Researcher: A loop phenylalanine, next to an isoleucine, stands out at this site on an NADPH-dependent FMN reductase-like domain-containing protein from Rhizophlyctis rosea.

The target: MRSFHSIARPLFRNAPPTTIHRSPFPALTLNPVHSYPFSIRLSSSSTKPFTYAIIHGSVRPNRLGERLVKFLQAEITERGDKALIVEANGIPTLEKKYAEYIAAKEEPPAGLHAIHENLTTADGFVVVTAEYNSTMPPGLTNVMDYFLPEYNRKPALISSYSYGIFGGIRASTAARSFLSNLGLITLPSHFPVPNLGDKVILPNGKLVDKSFKGRVKIVLDELDWVTDAIRSKRERDVKG

The starting 68-residue minibinder: MTAEEIVEKMMRVLERMFDKDFAKLMIKIFRKKAGDNPEQLQQILDELEEIKQEYIDTGFIEASEDDE

Predicted complex (target, then binder):
Amino acid sequence: MRSFHSIARPLFRNAPPTTIHRSPFPALTLNPVHSYPFSIRLSSSSTKPFTYAIIHGSVRPNRLGERLVKFLQAEITERGDKALIVEANGIPTLEKKYAEYIAAKEEPPAGLHAIHENLTTADGFVVVTAEYNSTMPPGLTNVMDYFLPEYNRKPALISSYSYGIFGGIRASTAARSFLSNLGLITLPSHFPVPNLGDKVILPNGKLVDKSFKGRVKIVLDELDWVTDAIRSKRERDVKG
Amino acid sequence: MTAEEIVEKMMRVLERMFDKDFAKLMIKIFRKKAGDNPEQLQQILDELEEIKQEYIDTGFIEASEDDE
Repeated sequence: MRSFHSIARPLFRNAPPTTIHRSPFPALTLNPVHSYPFSIRLSSSSTKPFTYAIIHGSVRPNRLGERLVKFLQAEITERGDKALIVEANGIPTLEKKYAEYIAAKEEPPAGLHAIHENLTTADGFVVVTAEYNSTMPPGLTNVMDYFLPEYNRKPALISSYSYGIFGGIRASTAARSFLSNLGLITLPSHFPVPNLGDKVILPNGKLVDKSFKGRVKIVLDELDWVTDAIRSKRERDVKG
Repeated sequence: MTAEEIVEKMMRVLERMFDKDFAKLMIKIFRKKAGDNPEQLQQILDELEEIKQEYIDTGFIEASEDDE
């Protein structure tokens, strides 16, 4: 007897009913389809690489979060995807949104054109946040608040960190609300890193505590899945 | 509560937010910080319960009858 705590969602029989498609055809039921070469299935569009923008919100000297950004960049790259870095450092306090500079034919502060291009190119986002007083640091909200249409209908993974034992998990709640109001679709999963320091991730981004490897795989698998679904829809809409 | 009972409750709270293996990782981190000191473990649990309530209040996780 197996006790299911189906707190997790039921796996995959919640497809909308279509009356025409309710009859499963037994020709496809016996085994996984091993007769198809993977290359044939991979000829369809919308597969890797995905482009992710990693948003690094810290402006502090000796930024602890930099190692987490490098680790995530390496993990994304190792999966065959692209990682663009968006830095809050050097971005002045918001006075006008990027689109306001463009509409007025004014030159925006240095760096904003490149950020606009990176956000626009990205298929999805990884928002890396410290926890300042249970919320996001001001550098993160400042850099992101310059933009709006660049985020529309794109997925976001939240990764939080701290020196302490909670890994910034309170900031994740605040970040979810903020990102949703920007038009991002936040994942159900997030990636907190408690005790961030040399025993967990080295300054060059190398993972020391391998027990985090399982969690990062889970959240990046989810990010890929949602990104694929959303990008596929965007591509269909352009063609249609 | 004993240290073990506090840890069991921590595990139930963490599993509402994370997969089982990551919840176990966080328990290991908490126990390394607090040892078997029930007062320190209880302080960590109290903060976890506050965070759980914030997750419930924002709709990130669903309330259950076991939530006190």

Modeller: All structures and outcomes here are computed, with no experiment behind them. Substitutions are in the binder, and their contact partners belong to the target. The best design so far is the reference.

Researcher: What about Leu48Val with Glu54Lys? In helix 3, Leu48 touches that phenylalanine, Phe166, and Glu54 forms a salt bridge with Arg170.

Modeller: The predicted effect is strongly negative. Val48 only grazes Phe166, and both Lys54 and binder Glu50 lack a bridge to Arg170. Shorter reach and like-charge repulsion may both contribute.

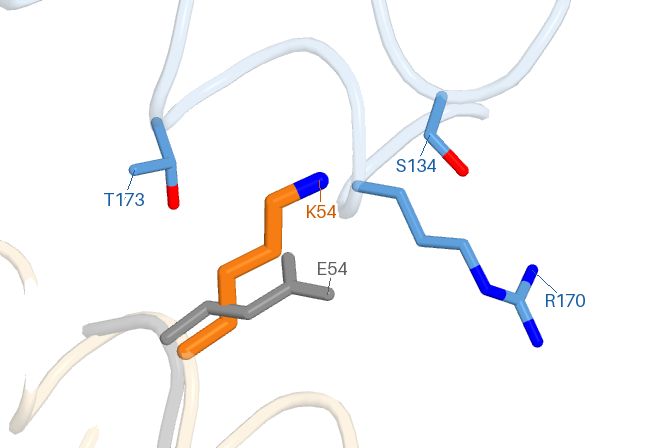
Glu54Lys near target Arg170 and Thr173, with the old side chain gray, the new orange and target residues blue. These views use one predicted model apiece and draw its polar contacts as dashes; a bond that most other predictions lack is treated as absent in the text.

Researcher: And Asp19Arg with Phe60Trp, both in loops? Asp19 pairs with Arg215, while Phe60 lies against Arg176, Pro188 and His190.

Modeller: Their predicted effect is negative. Arg19 trades Arg215 for Glu222, and Trp60 meets Thr173 and Arg176 but leaves Pro188 and His190. The new contacts apparently fail to compensate.

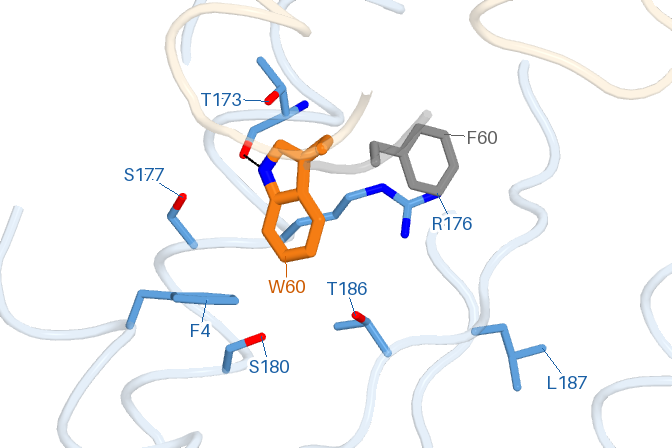
Phe60Trp beside target Thr173 and Arg176.

Researcher: Ile44Leu, Ile51Glu and Glu54Gln? Ile44 touches Ile165 and Phe166; Ile51 touches Phe166, Ile169 and Arg170; Glu54 bridges to Arg170.

Modeller: A large negative effect is predicted, with no reliable placement of the binder. Burying a charge at 51 is a plausible cause, though not isolated.

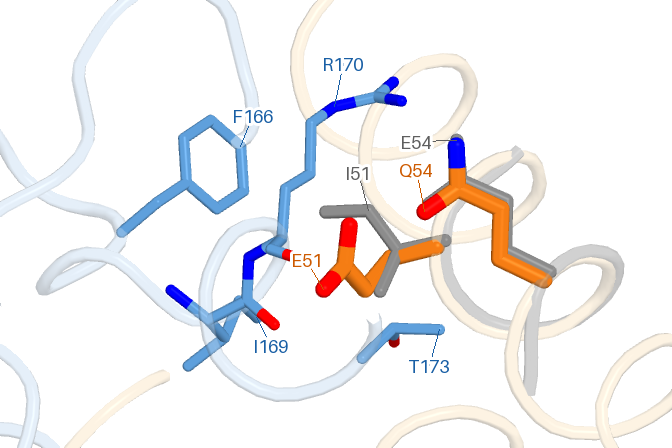
Ile51Glu and Glu54Gln, overlaid on the earlier pose, near target Phe166, Ile169 and Arg170.

Researcher: Lys33Leu, Ile44Asn and Glu47Leu? Lys33 and Ile44 contact Ile165, Ile44 and Glu47 contact Phe166, and Glu47 pairs with Arg170.

Modeller: Here the prediction is sharply negative, and the binding position uncertain. Polar Asn44 may suit that hydrophobic loop poorly, and Leu47 cannot form a salt bridge.

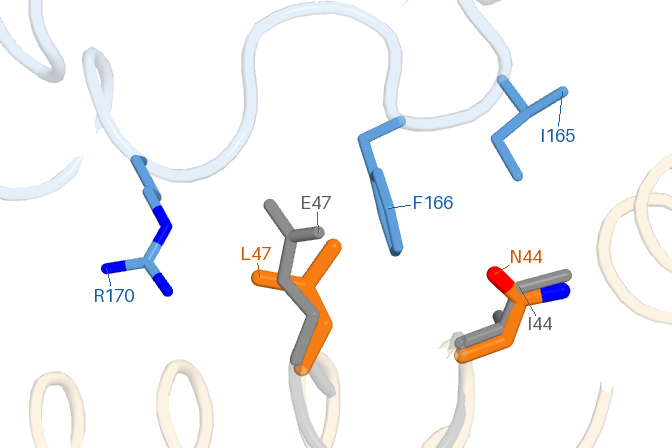
Glu47Leu and Ile44Asn, overlaid on the earlier pose, near target Ile165, Phe166 and Arg170.

Researcher: Ile29Tyr, Glu47His and Phe60Leu? Ile29, in helix 2, rests on Ile165 and Pro194; Glu47 and Phe60 have their original partners.

Modeller: This variant has a negative predicted effect. Tyr29 turns to Asn195 and Asp209, His47 lacks the Arg170 bridge, and Leu60 keeps only Arg176. Those losses probably outweigh a new bridge from binder Lys28 to Asp209.

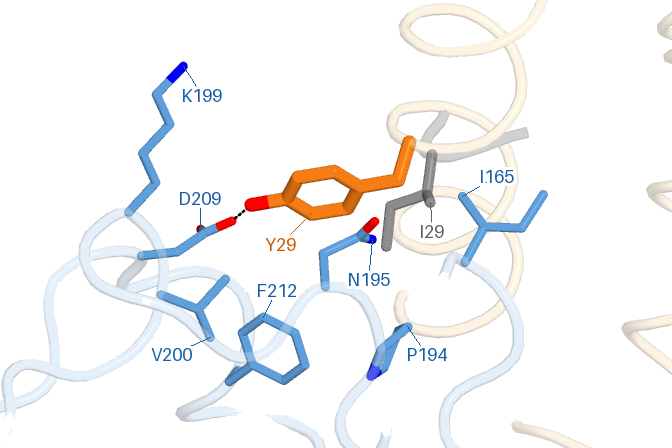
Ile29Tyr among target Ile165, Pro194, Asn195 and Asp209.

Researcher: Met26Phe, Ile29Val and Glu54Leu? Met26 only brushes Ile165 and Phe166, Ile29 covers Ile165 and Pro194, and Glu54 pairs with Arg170.

Modeller: The predicted effect is positive, so this becomes the reference. Phe26 reaches Phe166, Pro192 and Pro194, Val29 keeps both partners, and Leu54 lies along Arg170. The ring plausibly fills spare hydrophobic space, and the salt bridge at 54 appears dispensable.

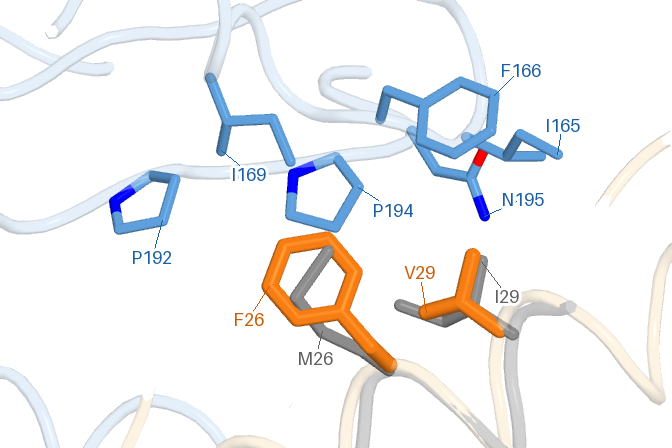
Met26Phe and Ile29Val by target Ile165, Phe166, Pro192 and Pro194.

Researcher: Then Phe26Met with Ile51Glu? Both current residues touch Phe166, with Phe26 also on the two prolines and Ile51 on Ile169 and Arg170.

Modeller: The effect is predicted to be heavily negative, leaving no trustworthy arrangement. The starting design tolerates Met26, so suspicion falls on Glu51, common to both variants that replace Ile51 so far.

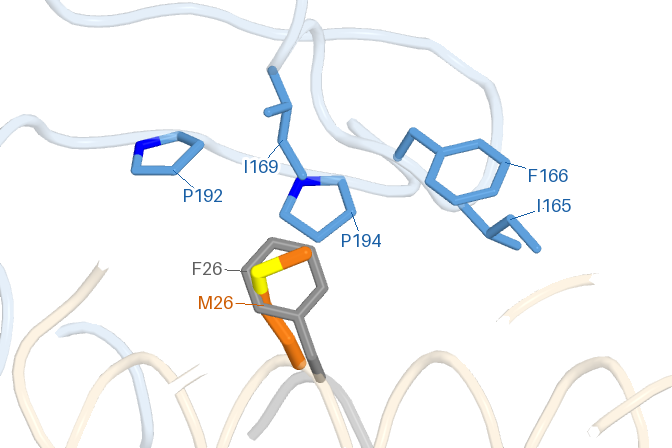
Phe26Met near target Phe166, Pro192 and Pro194.

Researcher: Phe22Met with Leu25Ile, in helix 2? Phe22 contacts Pro192 and Arg215, and Leu25 contacts Ser211 and Phe212.

Modeller: With a positive predicted effect, both are carried forward. Their partners stay the same, but binder Phe18 and Phe26 gain Ile169, and Lys28 pairs with Asp209. The reshaped side chains may let their neighbours settle closer.

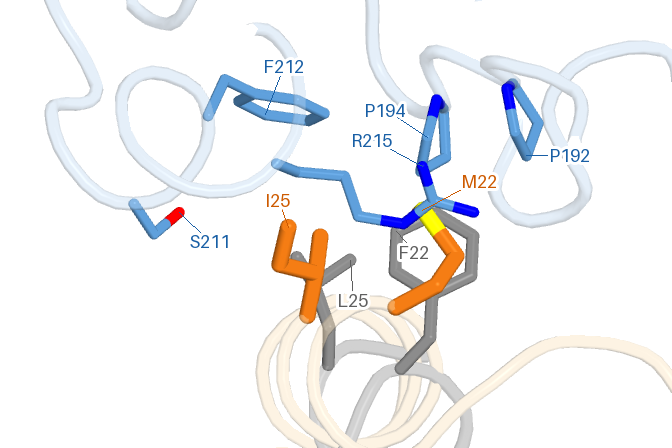
Phe22Met and Leu25Ile against target Pro192, Ser211, Phe212 and Arg215.

Researcher: Lys28Arg, Val29Lys and Phe60His? Lys28 bridges to Asp209, Val29 sits on Ile165 and Pro194, and Phe60 on Arg176 and His190.

Modeller: Together their predicted effect is negative. Arg28 adds a hydrogen bond to Ser211, and His60 makes one to Arg176. Lys29, like tyrosine earlier, leaves its hydrophobic partners for Asn195 and Asp209, which is probably costly.

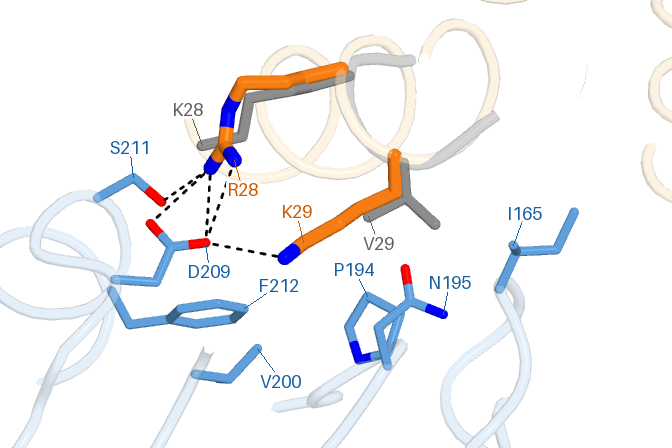
Val29Lys and Lys28Arg near target Ile165, Pro194, Asp209 and Ser211.

Researcher: What of just Lys28Arg and Phe60Leu, starting from those same contacts?

Modeller: The predicted effect is about neutral, and the reference stays. Arg28 holds Asp209 and Ser211, while Leu60 swaps His190 for Thr173 and binder Phe18 loses Pro192. Gains and losses may cancel.

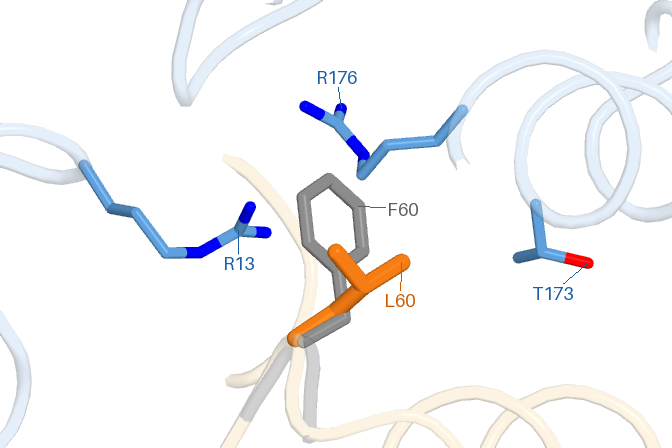
Phe60Leu by target Thr173 and Arg176, with the old binder overlaid on the new pose.

Researcher: Val29Thr, Phe30Arg and Tyr55Phe? Val29 and Phe30 both touch Ile165, Phe30 also touches Phe166, and Tyr55 hydrogen-bonds to the Ile169 backbone.

Modeller: Strongly negative, in the prediction, and the binder sits differently. Thr29 has no stable partner, Arg30 hardly reaches Phe166, and Phe55 meets Phe166 and Ile169 without the hydrogen bond. Losing both hydrophobic cover and that anchor could explain the move.

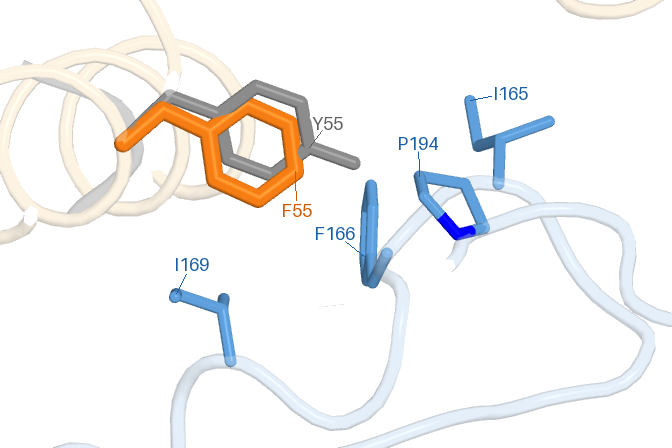
Tyr55Phe near target Phe166 and Ile169, with the old binder overlaid on the new pose.

Researcher: Met22Lys, Phe26Tyr and Phe30Arg? Between them, the current residues cover Ile165, Phe166, Ile169, Pro192, Pro194 and Arg215.

Modeller: The model gives a large negative effect and another binding orientation. Lys22 skims Asn195, Tyr26 touches only Ile165, and Arg30 has no lasting contact. This largely nonpolar patch likely disfavors the added polar groups.

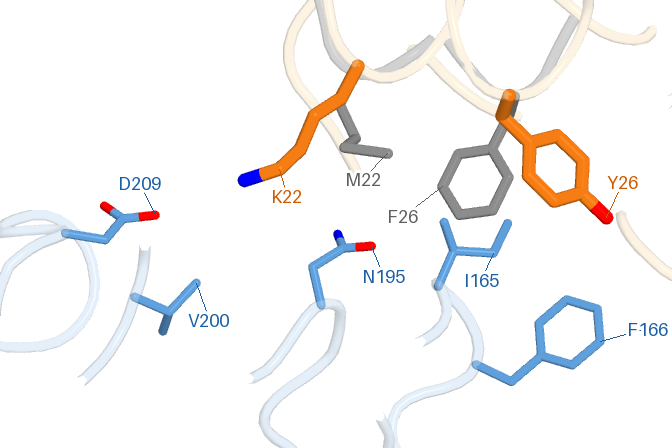
Phe26Tyr and Met22Lys near target Ile165 and Asn195, with the old binder overlaid on the new pose.

Researcher: Phe18Gln, Leu48Trp and Ile51Gln? Loop residue Phe18 touches Ile169 and Pro192, Leu48 touches Phe166, and Ile51 spans Phe166, Ile169 and Arg170.

Modeller: Their predicted effect is severely negative, and the binder shifts. Gln18 disengages, Trp48 scarcely meets Phe166, and Gln51 only hydrogen-bonds to Arg170. Lost hydrophobic packing is the likely cost.

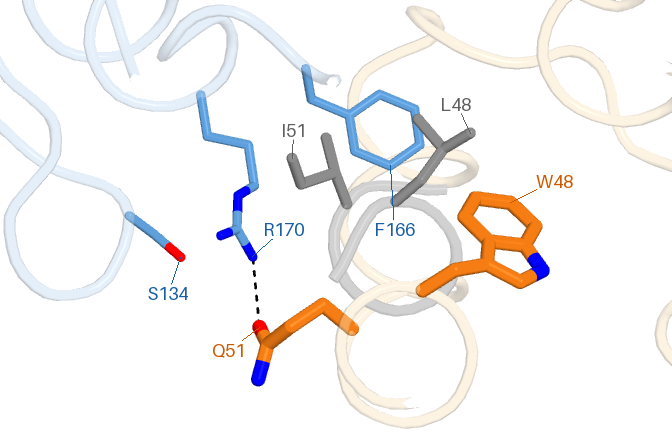
Ile51Gln and Leu48Trp near target Phe166 and Arg170, with the old binder overlaid on the new pose.

Researcher: Glu15Asp, Phe26Trp and Phe30Ala? Glu15, in helix 1, has no regular partner; Phe26 contacts Phe166, Ile169 and both prolines; Phe30 covers Ile165 and Phe166.

Modeller: The predicted effect is negative by a wide margin. Asp15 stays unengaged, and Trp26 keeps its partners and hydrogen-bonds to the Ile165 backbone. But Ala30 loses contact, binder Val29 leaves Pro194 and Ile51 leaves Phe166. A gap at 30 or crowding at 26 could be responsible.

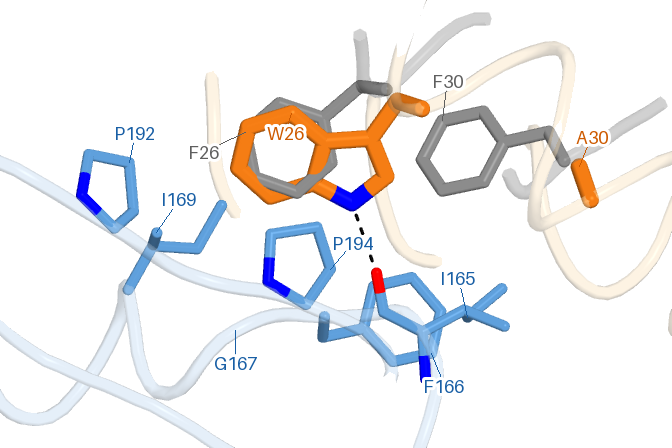
Phe26Trp and Phe30Ala around target Ile165, Phe166 and Pro194.

Researcher: Lys32Glu with Phe60Leu? Lys32 lies near the like-charged Lys199, and Phe60 against Arg176 and His190.

Modeller: Essentially no change is predicted, so neither is kept. Glu32 just brushes Asn195, and Leu60 meets Thr173 and Arg176. Any relief of repulsion seems small or offset.

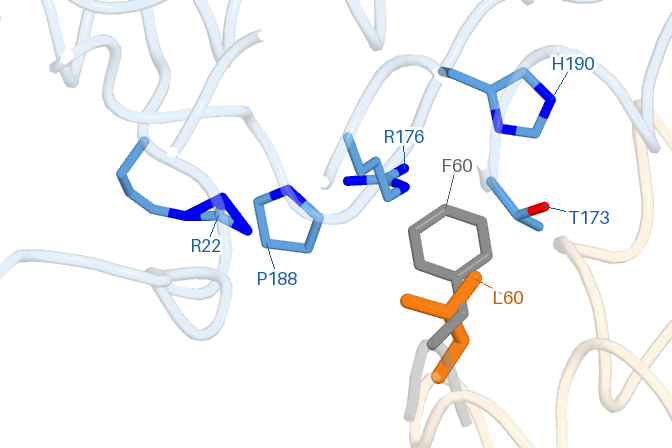
Phe60Leu near target Thr173, Arg176 and His190.

Researcher: Asp21Gly, Lys28Arg and Lys32Glu? Asp21 grazes Arg215 and Ile218, Lys28 pairs with Asp209, and Lys32 is near Lys199.

Modeller: This combination has a positive predicted effect and becomes the reference. Arg28 engages Asp209 and Ser211, and Glu32 removes the like-charge pairing. Both may help, though each appeared in a neutral variant with Leu60. Gly21 hardly touches Arg215, so contacts leave its role unexplained.

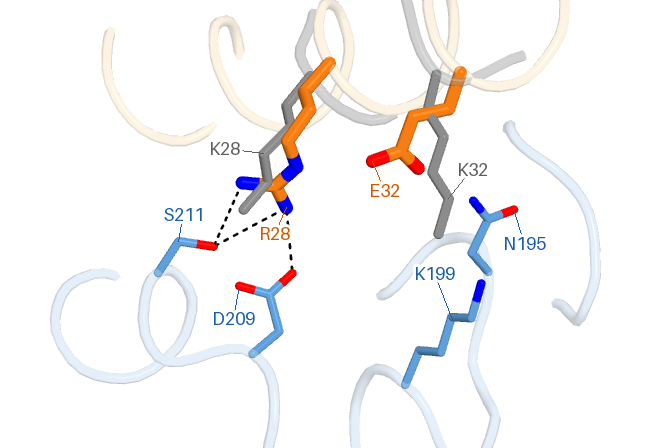
Lys28Arg and Lys32Glu near target Asn195, Lys199, Asp209 and Ser211.

Researcher: Which design is best overall?

Modeller: That last one, predicted to be far better than the start, with a confidently modelled interface. It carries Asp21Gly, Phe22Met, Leu25Ile, Met26Phe, Lys28Arg, Ile29Val, Lys32Glu and Glu54Leu.

Its sequence: MTAEEIVEKMMRVLERMFDKGMAKIFIRVFREKAGDNPEQLQQILDELEEIKQLYIDTGFIEASEDDE

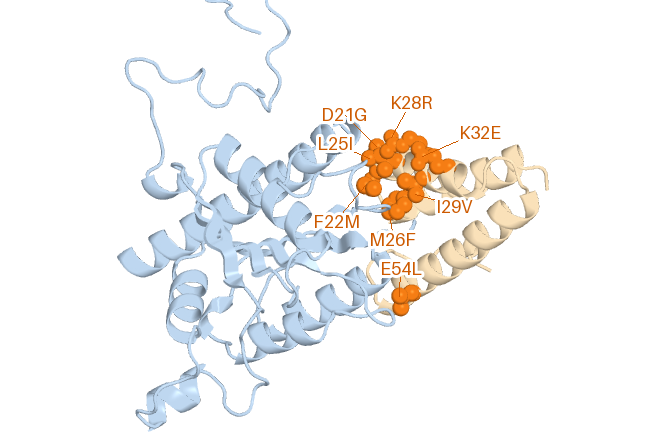
The final complex, with the target pale blue, the binder pale orange and changed side chains as orange spheres.

Researcher: So what does this target want?

Modeller: The predictions favor hydrophobic cover over target Ile165, Phe166, Ile169, Pro192 and Pro194. The binder supplies it with phenylalanines at 18, 26 and 30, methionine at 22, and aliphatic residues at 29, 44, 48 and 51. Ile25 covers target Phe212, and Tyr55 hydrogen-bonds to the target backbone.

Around that core, they favor complementary charges: binder Asp19 for target Arg215, Glu47 and Glu50 for Arg170, and Arg28 for Asp209. Leucine appears acceptable at 54 and 60. They disfavor polar or charged groups in the core, especially at 30 and 51, large size changes there, and lysine facing target Arg170. Since substitutions came in groups, each single preference remains an inference.